User: The target is the ribosomal subunit interface protein from Psychrosphaera.

Target sequence: MKINISGHHLTIKDSIKEHTSEKLTKISEHFPDIIAVNVILSIDNKKVAMVEMDTVFHSQKITIKETKDDMFQAVTSAVQKLHRVLTDKKGIEQANRNDHVDEVEPDHTHEHIQNLNLSQ

Starting minibinder: MKKDYEFTLRYKDGSIIVESADNEEEKEAAKKEVKEIVAESPDAIAVLEVYDENGDILSREPIEN

Predicted complex (target, then binder):
């Protein structure tokens, strides 16, 4: 996975780069099909931290935009939302019968029987 | 409380934009932007989800033109 981190009107410290890379590397372990993630860090004129993460998963573009009072919190939240979006997409692919669209519980036996190892 | 406002735009090709806001001012600005996108893109469906400080959902509403 390639992780591109840039700042917009912001000097990016090594600590935030390491934090961001660590979080996204964990995502790549569960979703090896993701080739690259572009991360843009900025601060608006009201001093709030802004994070944008752009990637492509199975030919579908995913964009996460997050705003927090702290840049570390913004990155953590953005990665959590990216992971949730990726997990939701994987769950939809596994529920190809559509008997329980968006109603399927995590412990649903039907999900365990389907080819769950998409990202192996 | 502190609420997390989450706008999700879903496109027909499966592309997704998730935009979050941390307060009412940012939420209203994002809502206006999302309404404009939905008005110009009949293929886009938008939803606003609001979460409390514990991460529990408070509401879910569609954003329509």
């Amino acid at each position: 996975m390639k992780i591109n981190i840039s700042g917009h009107h912001l000097t990016i410290k090594d600590s935030i780069k390491e934090h961001t890379s660590e979080k996204l590397t964990k995502i790549s372990e569960h979703f090896p099909d993701i080739i690259a993630v572009n991360v843009i860090l900025s601060i608006d004129n009201k001093k709030v931290a802004m994070v944008e993460m752009d990637t492509v998963f199975h030919s579908q573009k995913i964009t996460i935009k997050e705003t927090k009072d702290d840049m570390f919190q913004a990155v953590t939240s953005a990665v959590q939302k990216l992971h949730r979006v990726l997990t939701d997409k994987k769950g939809i692919e596994q529920a190809n019968r559509n008997d329980h669209v968006d109603e399927v519980e995590p412990d649903h036996t039907h999900e365990h029987i389907q080819n769950l190892n998409l990202s192996q | 409380m502190k609420k997390d406002y989450e706008f999700t735009l879903r496109y027909k090709d499966g592309s997704i934009i998730v935009e979050s806001a941390d307060n009412e001012e940012e939420k209203e600005a994002a809502k206006k932007e999302v309404k404009e996108i939905v008005a110009e893109s009949p293929d886009a469906i938008a939803v606003l989800e609001v979460y409390d400080e514990n991460g529990d959902i408070l509401s879910r509403e569609p954003i329509e033109n």

Reply: All structures and binding outcomes here are computational predictions, and none has been measured.

User: Should I expect D4L, D13E and S20H together to boost binding?

Reply: No, expect a steep decline. In the starting binder, Asp4 forms a salt bridge with target Lys81, and Asp13 grazes Gln60. Ser20, on the binder's second strand, pairs backbones with target Lys65 and hydrogen-bonds to Glu66 and Lys81. Histidine may be too bulky there, but the mutant cannot be placed reliably and no mutation is isolated.

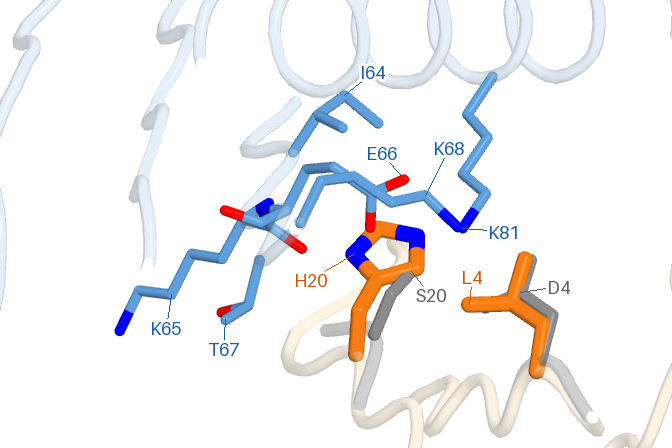
S20H and D4L overlaid on the earlier pose near target Glu66 and Lys81, with old side chains gray, new ones orange and target residues blue. In every panel, a dashed line is a polar contact in that particular model; the text follows the consensus of the predictions, so the two can differ.

User: If I16L were made, would binding suffer?

Reply: No, it is predicted to hold steady. Like isoleucine, leucine at this second-strand position makes backbone hydrogen bonds with target Lys61 and Thr63 and rests against Val85 in a target helix.

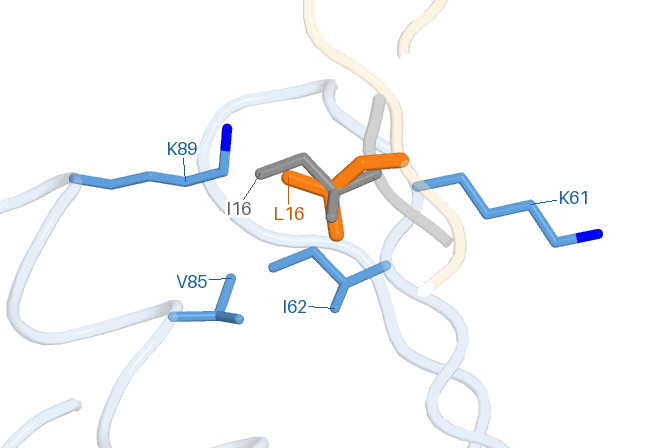
I16L near target Lys61, Ile62 and Val85.

User: Does the G14L, I16V, I17L mutant bind more tightly than the current lead?

Reply: No, far less tightly, by prediction, with no dependable pose. In the lead, Gly14's backbone hydrogen-bonds to target Lys89, Ile16 contacts Val85, and Ile17 lies against Thr63. Leucine may not fit where glycine does, though these mutations cannot be separated here.

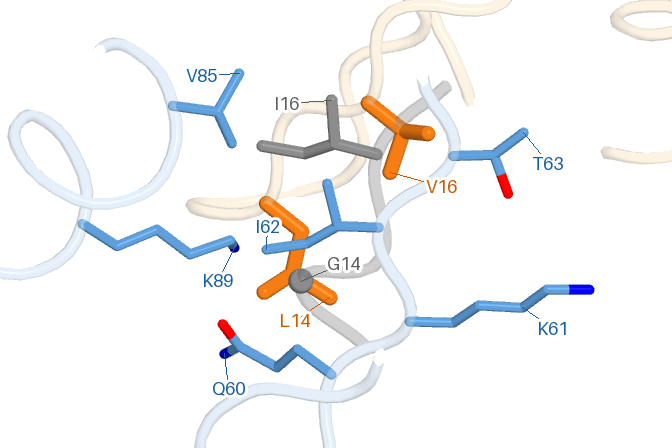
I16V and G14L overlaid on the earlier pose near target Val85 and Lys89.

User: Is combining I16K, E19S and E26I a gain, a loss or neutral?

Reply: A large predicted loss, leaving the pose uncertain. Binder Glu19 normally leans on target Lys65, while Glu26, in the binder's helix, skims Val48 and Thr67. Lys16 would put a charge beside hydrophobic target Val85, a plausible but unproven cause.

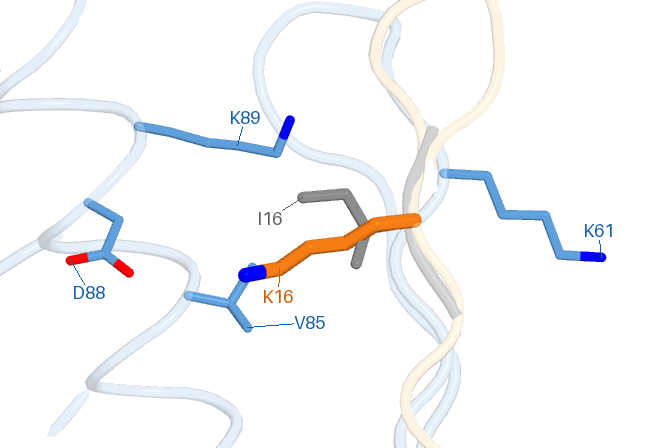
I16K overlaid on the earlier pose near target Val85, Asp88 and Lys89.

User: What's the likely effect of A21G?

Reply: Likely a large gain in binding, making this the current lead. Ala21, on the second strand, has no lasting target contact, and glycine only brushes Glu66 and Thr67. More changes elsewhere: binder Lys2 gains a salt bridge with target Asp69, Tyr5 hydrogen-bonds to Thr67, and Asp4 switches from Lys81 to Lys68. Removing the methyl group may let this end of the binder settle differently.

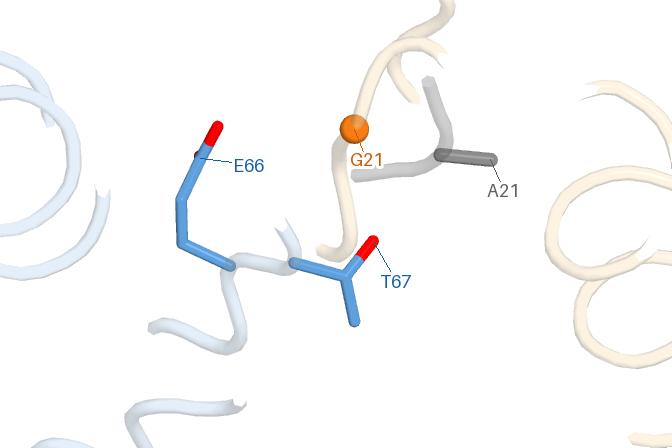
A21G beside target Glu66 and Thr67.

User: How would you characterise the outcome of Y51F?

Reply: Unchanged binding is predicted. This residue, on the binder's third strand, makes no stable target contact with or without its hydroxyl.

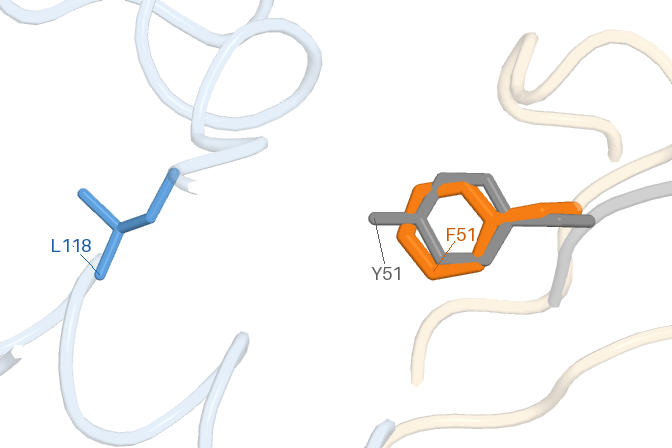
Y51F with target Leu118.

User: Should I expect I16V to boost binding?

Reply: No, expect no change. In the current lead, Ile16 touches both target Ile62 and Val85. The shorter valine loses Ile62 but keeps Val85 and the backbone bonds to Lys61 and Thr63, which apparently suffice.

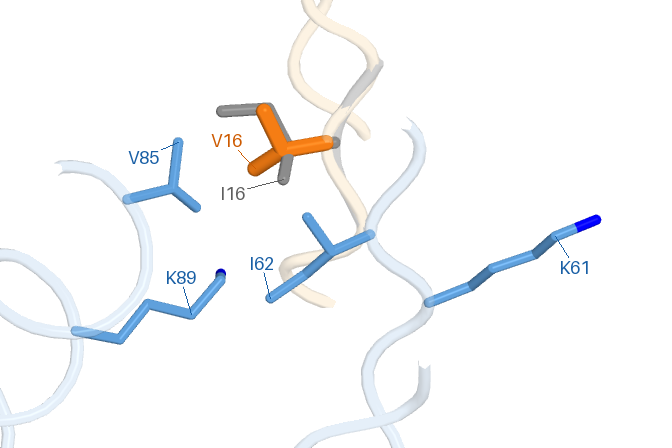
I16V near target Ile62 and Val85.

User: Would binding suffer with D56N?

Reply: No, it should hold steady in the model. The mutation removes a charge from a binder loop, where neither side chain engages the target consistently.

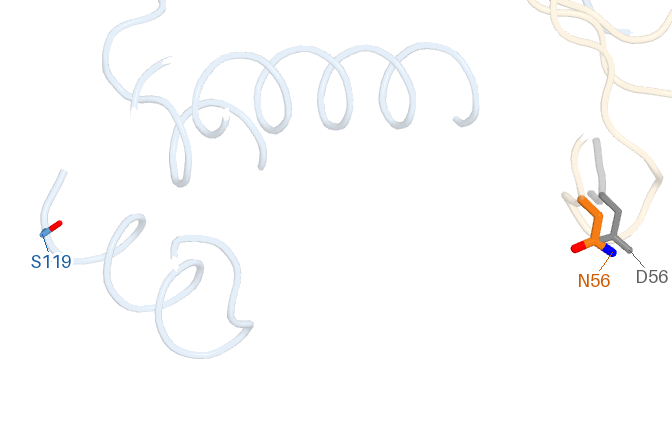
D56N with target Ser119.

User: Does the N54S mutant bind more tightly than the current lead?

Reply: No, about as tightly, by prediction. This swaps one polar loop residue for a smaller one, and neither has a persistent target partner.

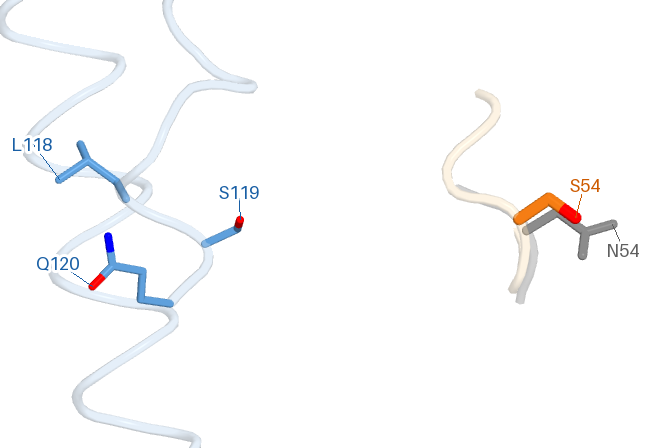
N54S with target Leu118, Ser119 and Gln120.

User: Would you label D4T a gain, a loss or neutral?

Reply: Neutral, as modelled. Asp4, on the binder's first strand, forms a salt bridge with target Lys68, which threonine hardly reaches. That bridge seems dispensable, perhaps because binder Asp22 also pairs with Lys68.

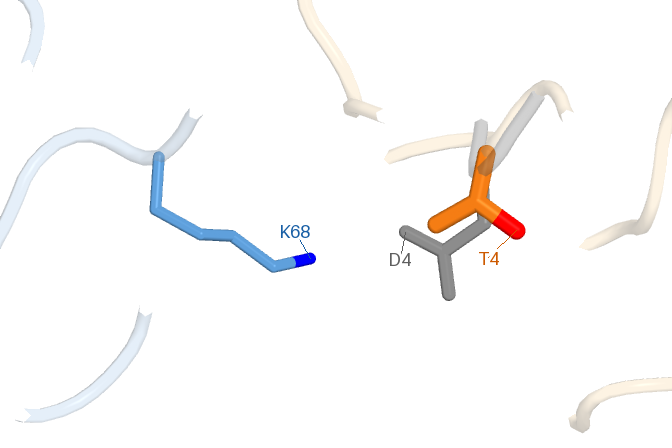
D4T beside target Lys68.

User: What's the likely effect of E26L, K35R and A39R together?

Reply: Likely a gain in binding, and this mutant becomes the current lead. All three lie in the binder's helix. Glu26 sits near the like-charged target Asp44, whereas leucine removes that repulsion and nestles against Val48 and Thr67. Binder Tyr5 loses its hydrogen bond to Thr67. Positions 35 and 39 have no regular target contact before or after, so Leu26 is the probable contributor, though it is not tested alone.

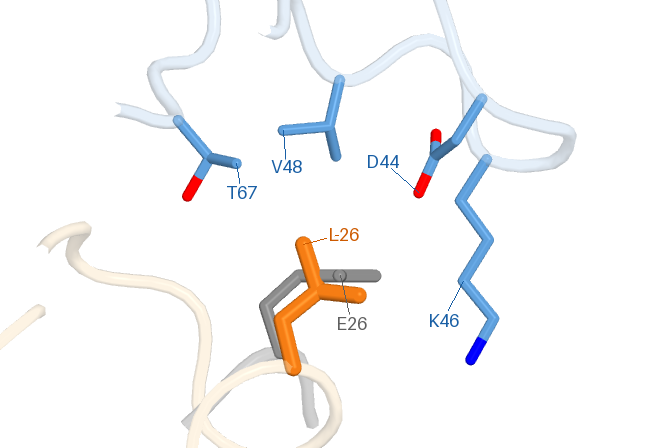
E26L among target Asp44, Lys46, Val48 and Thr67.

User: How would you characterise the outcome of S20A?

Reply: Severely impaired binding is predicted, with no trustworthy pose. In the lead, Ser20 pairs backbones with target Lys65 and Thr67, and also hydrogen-bonds to Glu66, Lys81 and the Lys65 backbone. Alanine lacks only the hydroxyl, suggesting that this group anchors the strand.

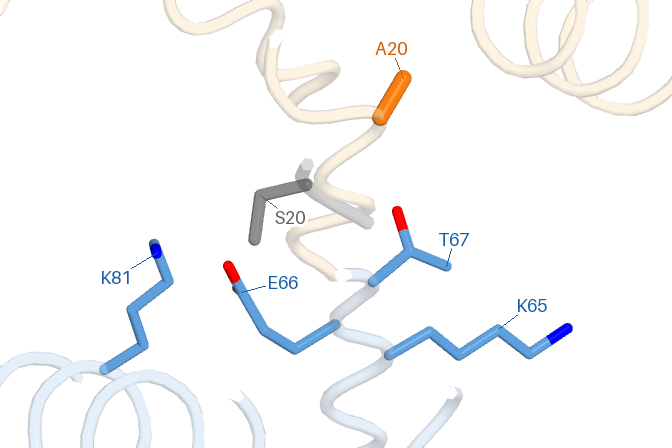
S20A overlaid on the earlier pose near target Lys65, Glu66, Thr67 and Lys81.

User: Should I expect I16V, S20A and L26Q together to boost binding?

Reply: No, expect a sharp decline and an unresolved pose. Losing the Ser20 hydroxyl could explain it, since S20A does the same alone and I16V is tolerated. Polar glutamine might also weaken the contact Leu26 makes with target Val48 and Thr67, but its effect is masked.

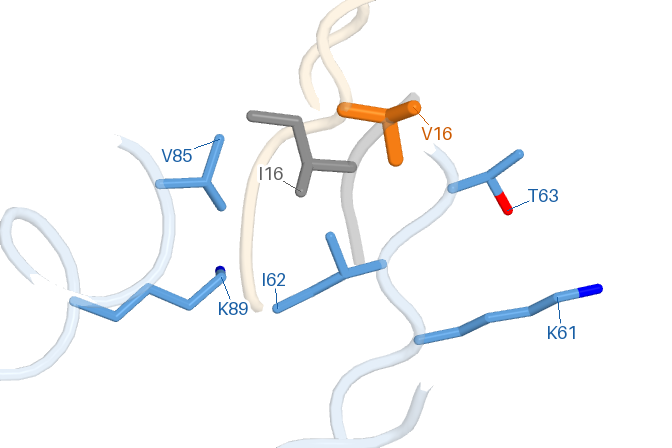
I16V overlaid on the earlier pose near target Ile62 and Val85.

User: If E19D were made, would binding suffer?

Reply: No, it is expected to hold steady. Aspartate is shorter but keeps the negative charge, and still lies against target Lys65 from the binder's second strand.

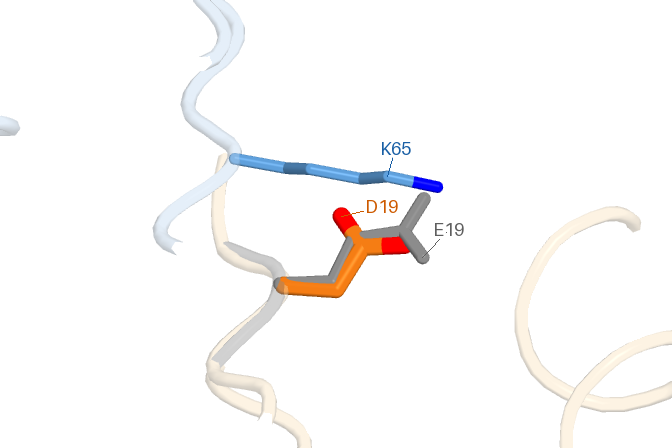
E19D beside target Lys65.

User: Does the I16V, E19D, Y51F mutant bind more tightly than the current lead?

Reply: No, just as tightly in the prediction. Val16 gives up target Ile62 but retains Val85 and its backbone bonds, Asp19 stays against Lys65, and Phe51 has no firm contact. These individually neutral mutations remain neutral together.

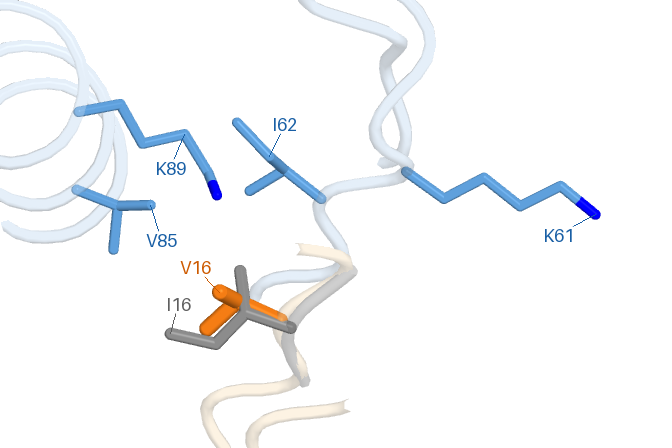
I16V in the combined mutant, near target Ile62 and Val85.

User: Is S15D a gain, a loss or neutral?

Reply: A large predicted loss, without a credible pose. Ser15, early in the binder's second strand, sits against target Lys61 and hydrogen-bonds to its backbone. A negative charge might seem suited to a lysine neighbour, but aspartate cannot donate a hydrogen bond as serine's hydroxyl can, which may explain the result.

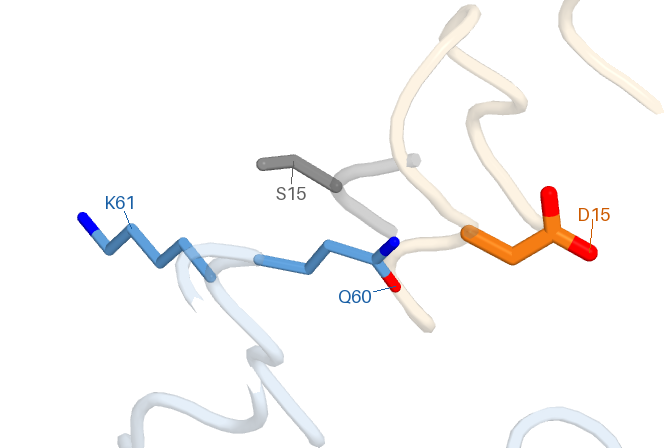
S15D overlaid on the earlier pose near target Gln60 and Lys61.

User: What's the likely effect of Y51F on the current lead?

Reply: Likely no real change. As in the earlier lead, neither aromatic ring holds a contact with the target.

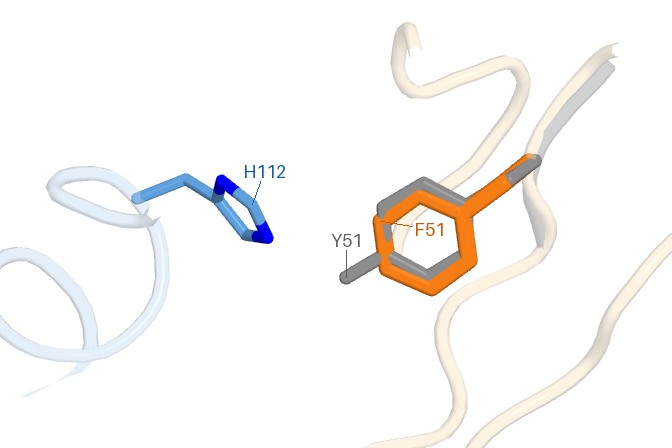
Y51F with target His112, the old binder overlaid on the new pose.

User: Which design is best overall, and what does this target want?

Reply: The best carries A21G, E26L, K35R and A39R, and is predicted to bind far better than the start, with a confidently modelled interface.

Final sequence: MKKDYEFTLRYKDGSIIVESGDNEELKEAAKKEVREIVRESPDAIAVLEVYDENGDILSREPIEN

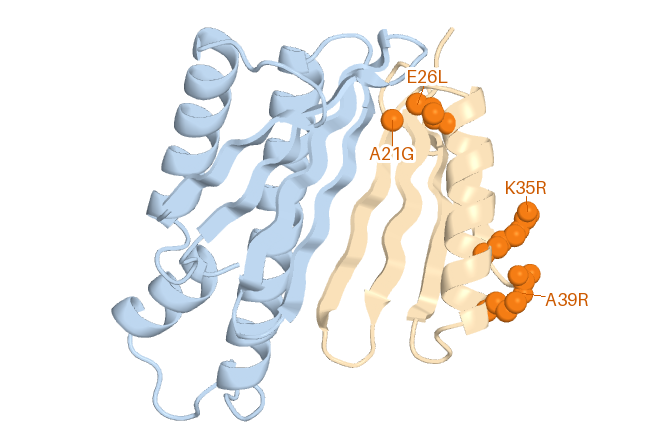
The final complex, with the target pale blue, the binder pale orange and the changed side chains as orange spheres.

The predictions favor a binder whose second strand pairs with the target's strand from Lys61 to Thr67, through the backbones of binder positions 16, 18 and 20. They favor serine at 15 and 20, apparently for the hydroxyls, and glycine at 21. Position 16 accepts isoleucine, leucine or valine against target Val85, and position 19 accepts either acidic residue beside Lys65. At 26, leucine against target Val48 and Thr67 appears preferable to an acid near Asp44.

Around this core, binder Lys2, Glu6, Asp22 and Glu25 form salt bridges with target Asp69, Arg84, Lys68 and Lys46, respectively, though their importance is untested. The mutations tried alone at binder positions 4, 51, 54 and 56 make little predicted difference.

The predictions argue most clearly against aspartate at 15 and alanine at 20. Leucine at 14, lysine at 16 and histidine at 20 are also suspect, but appear only alongside other mutations.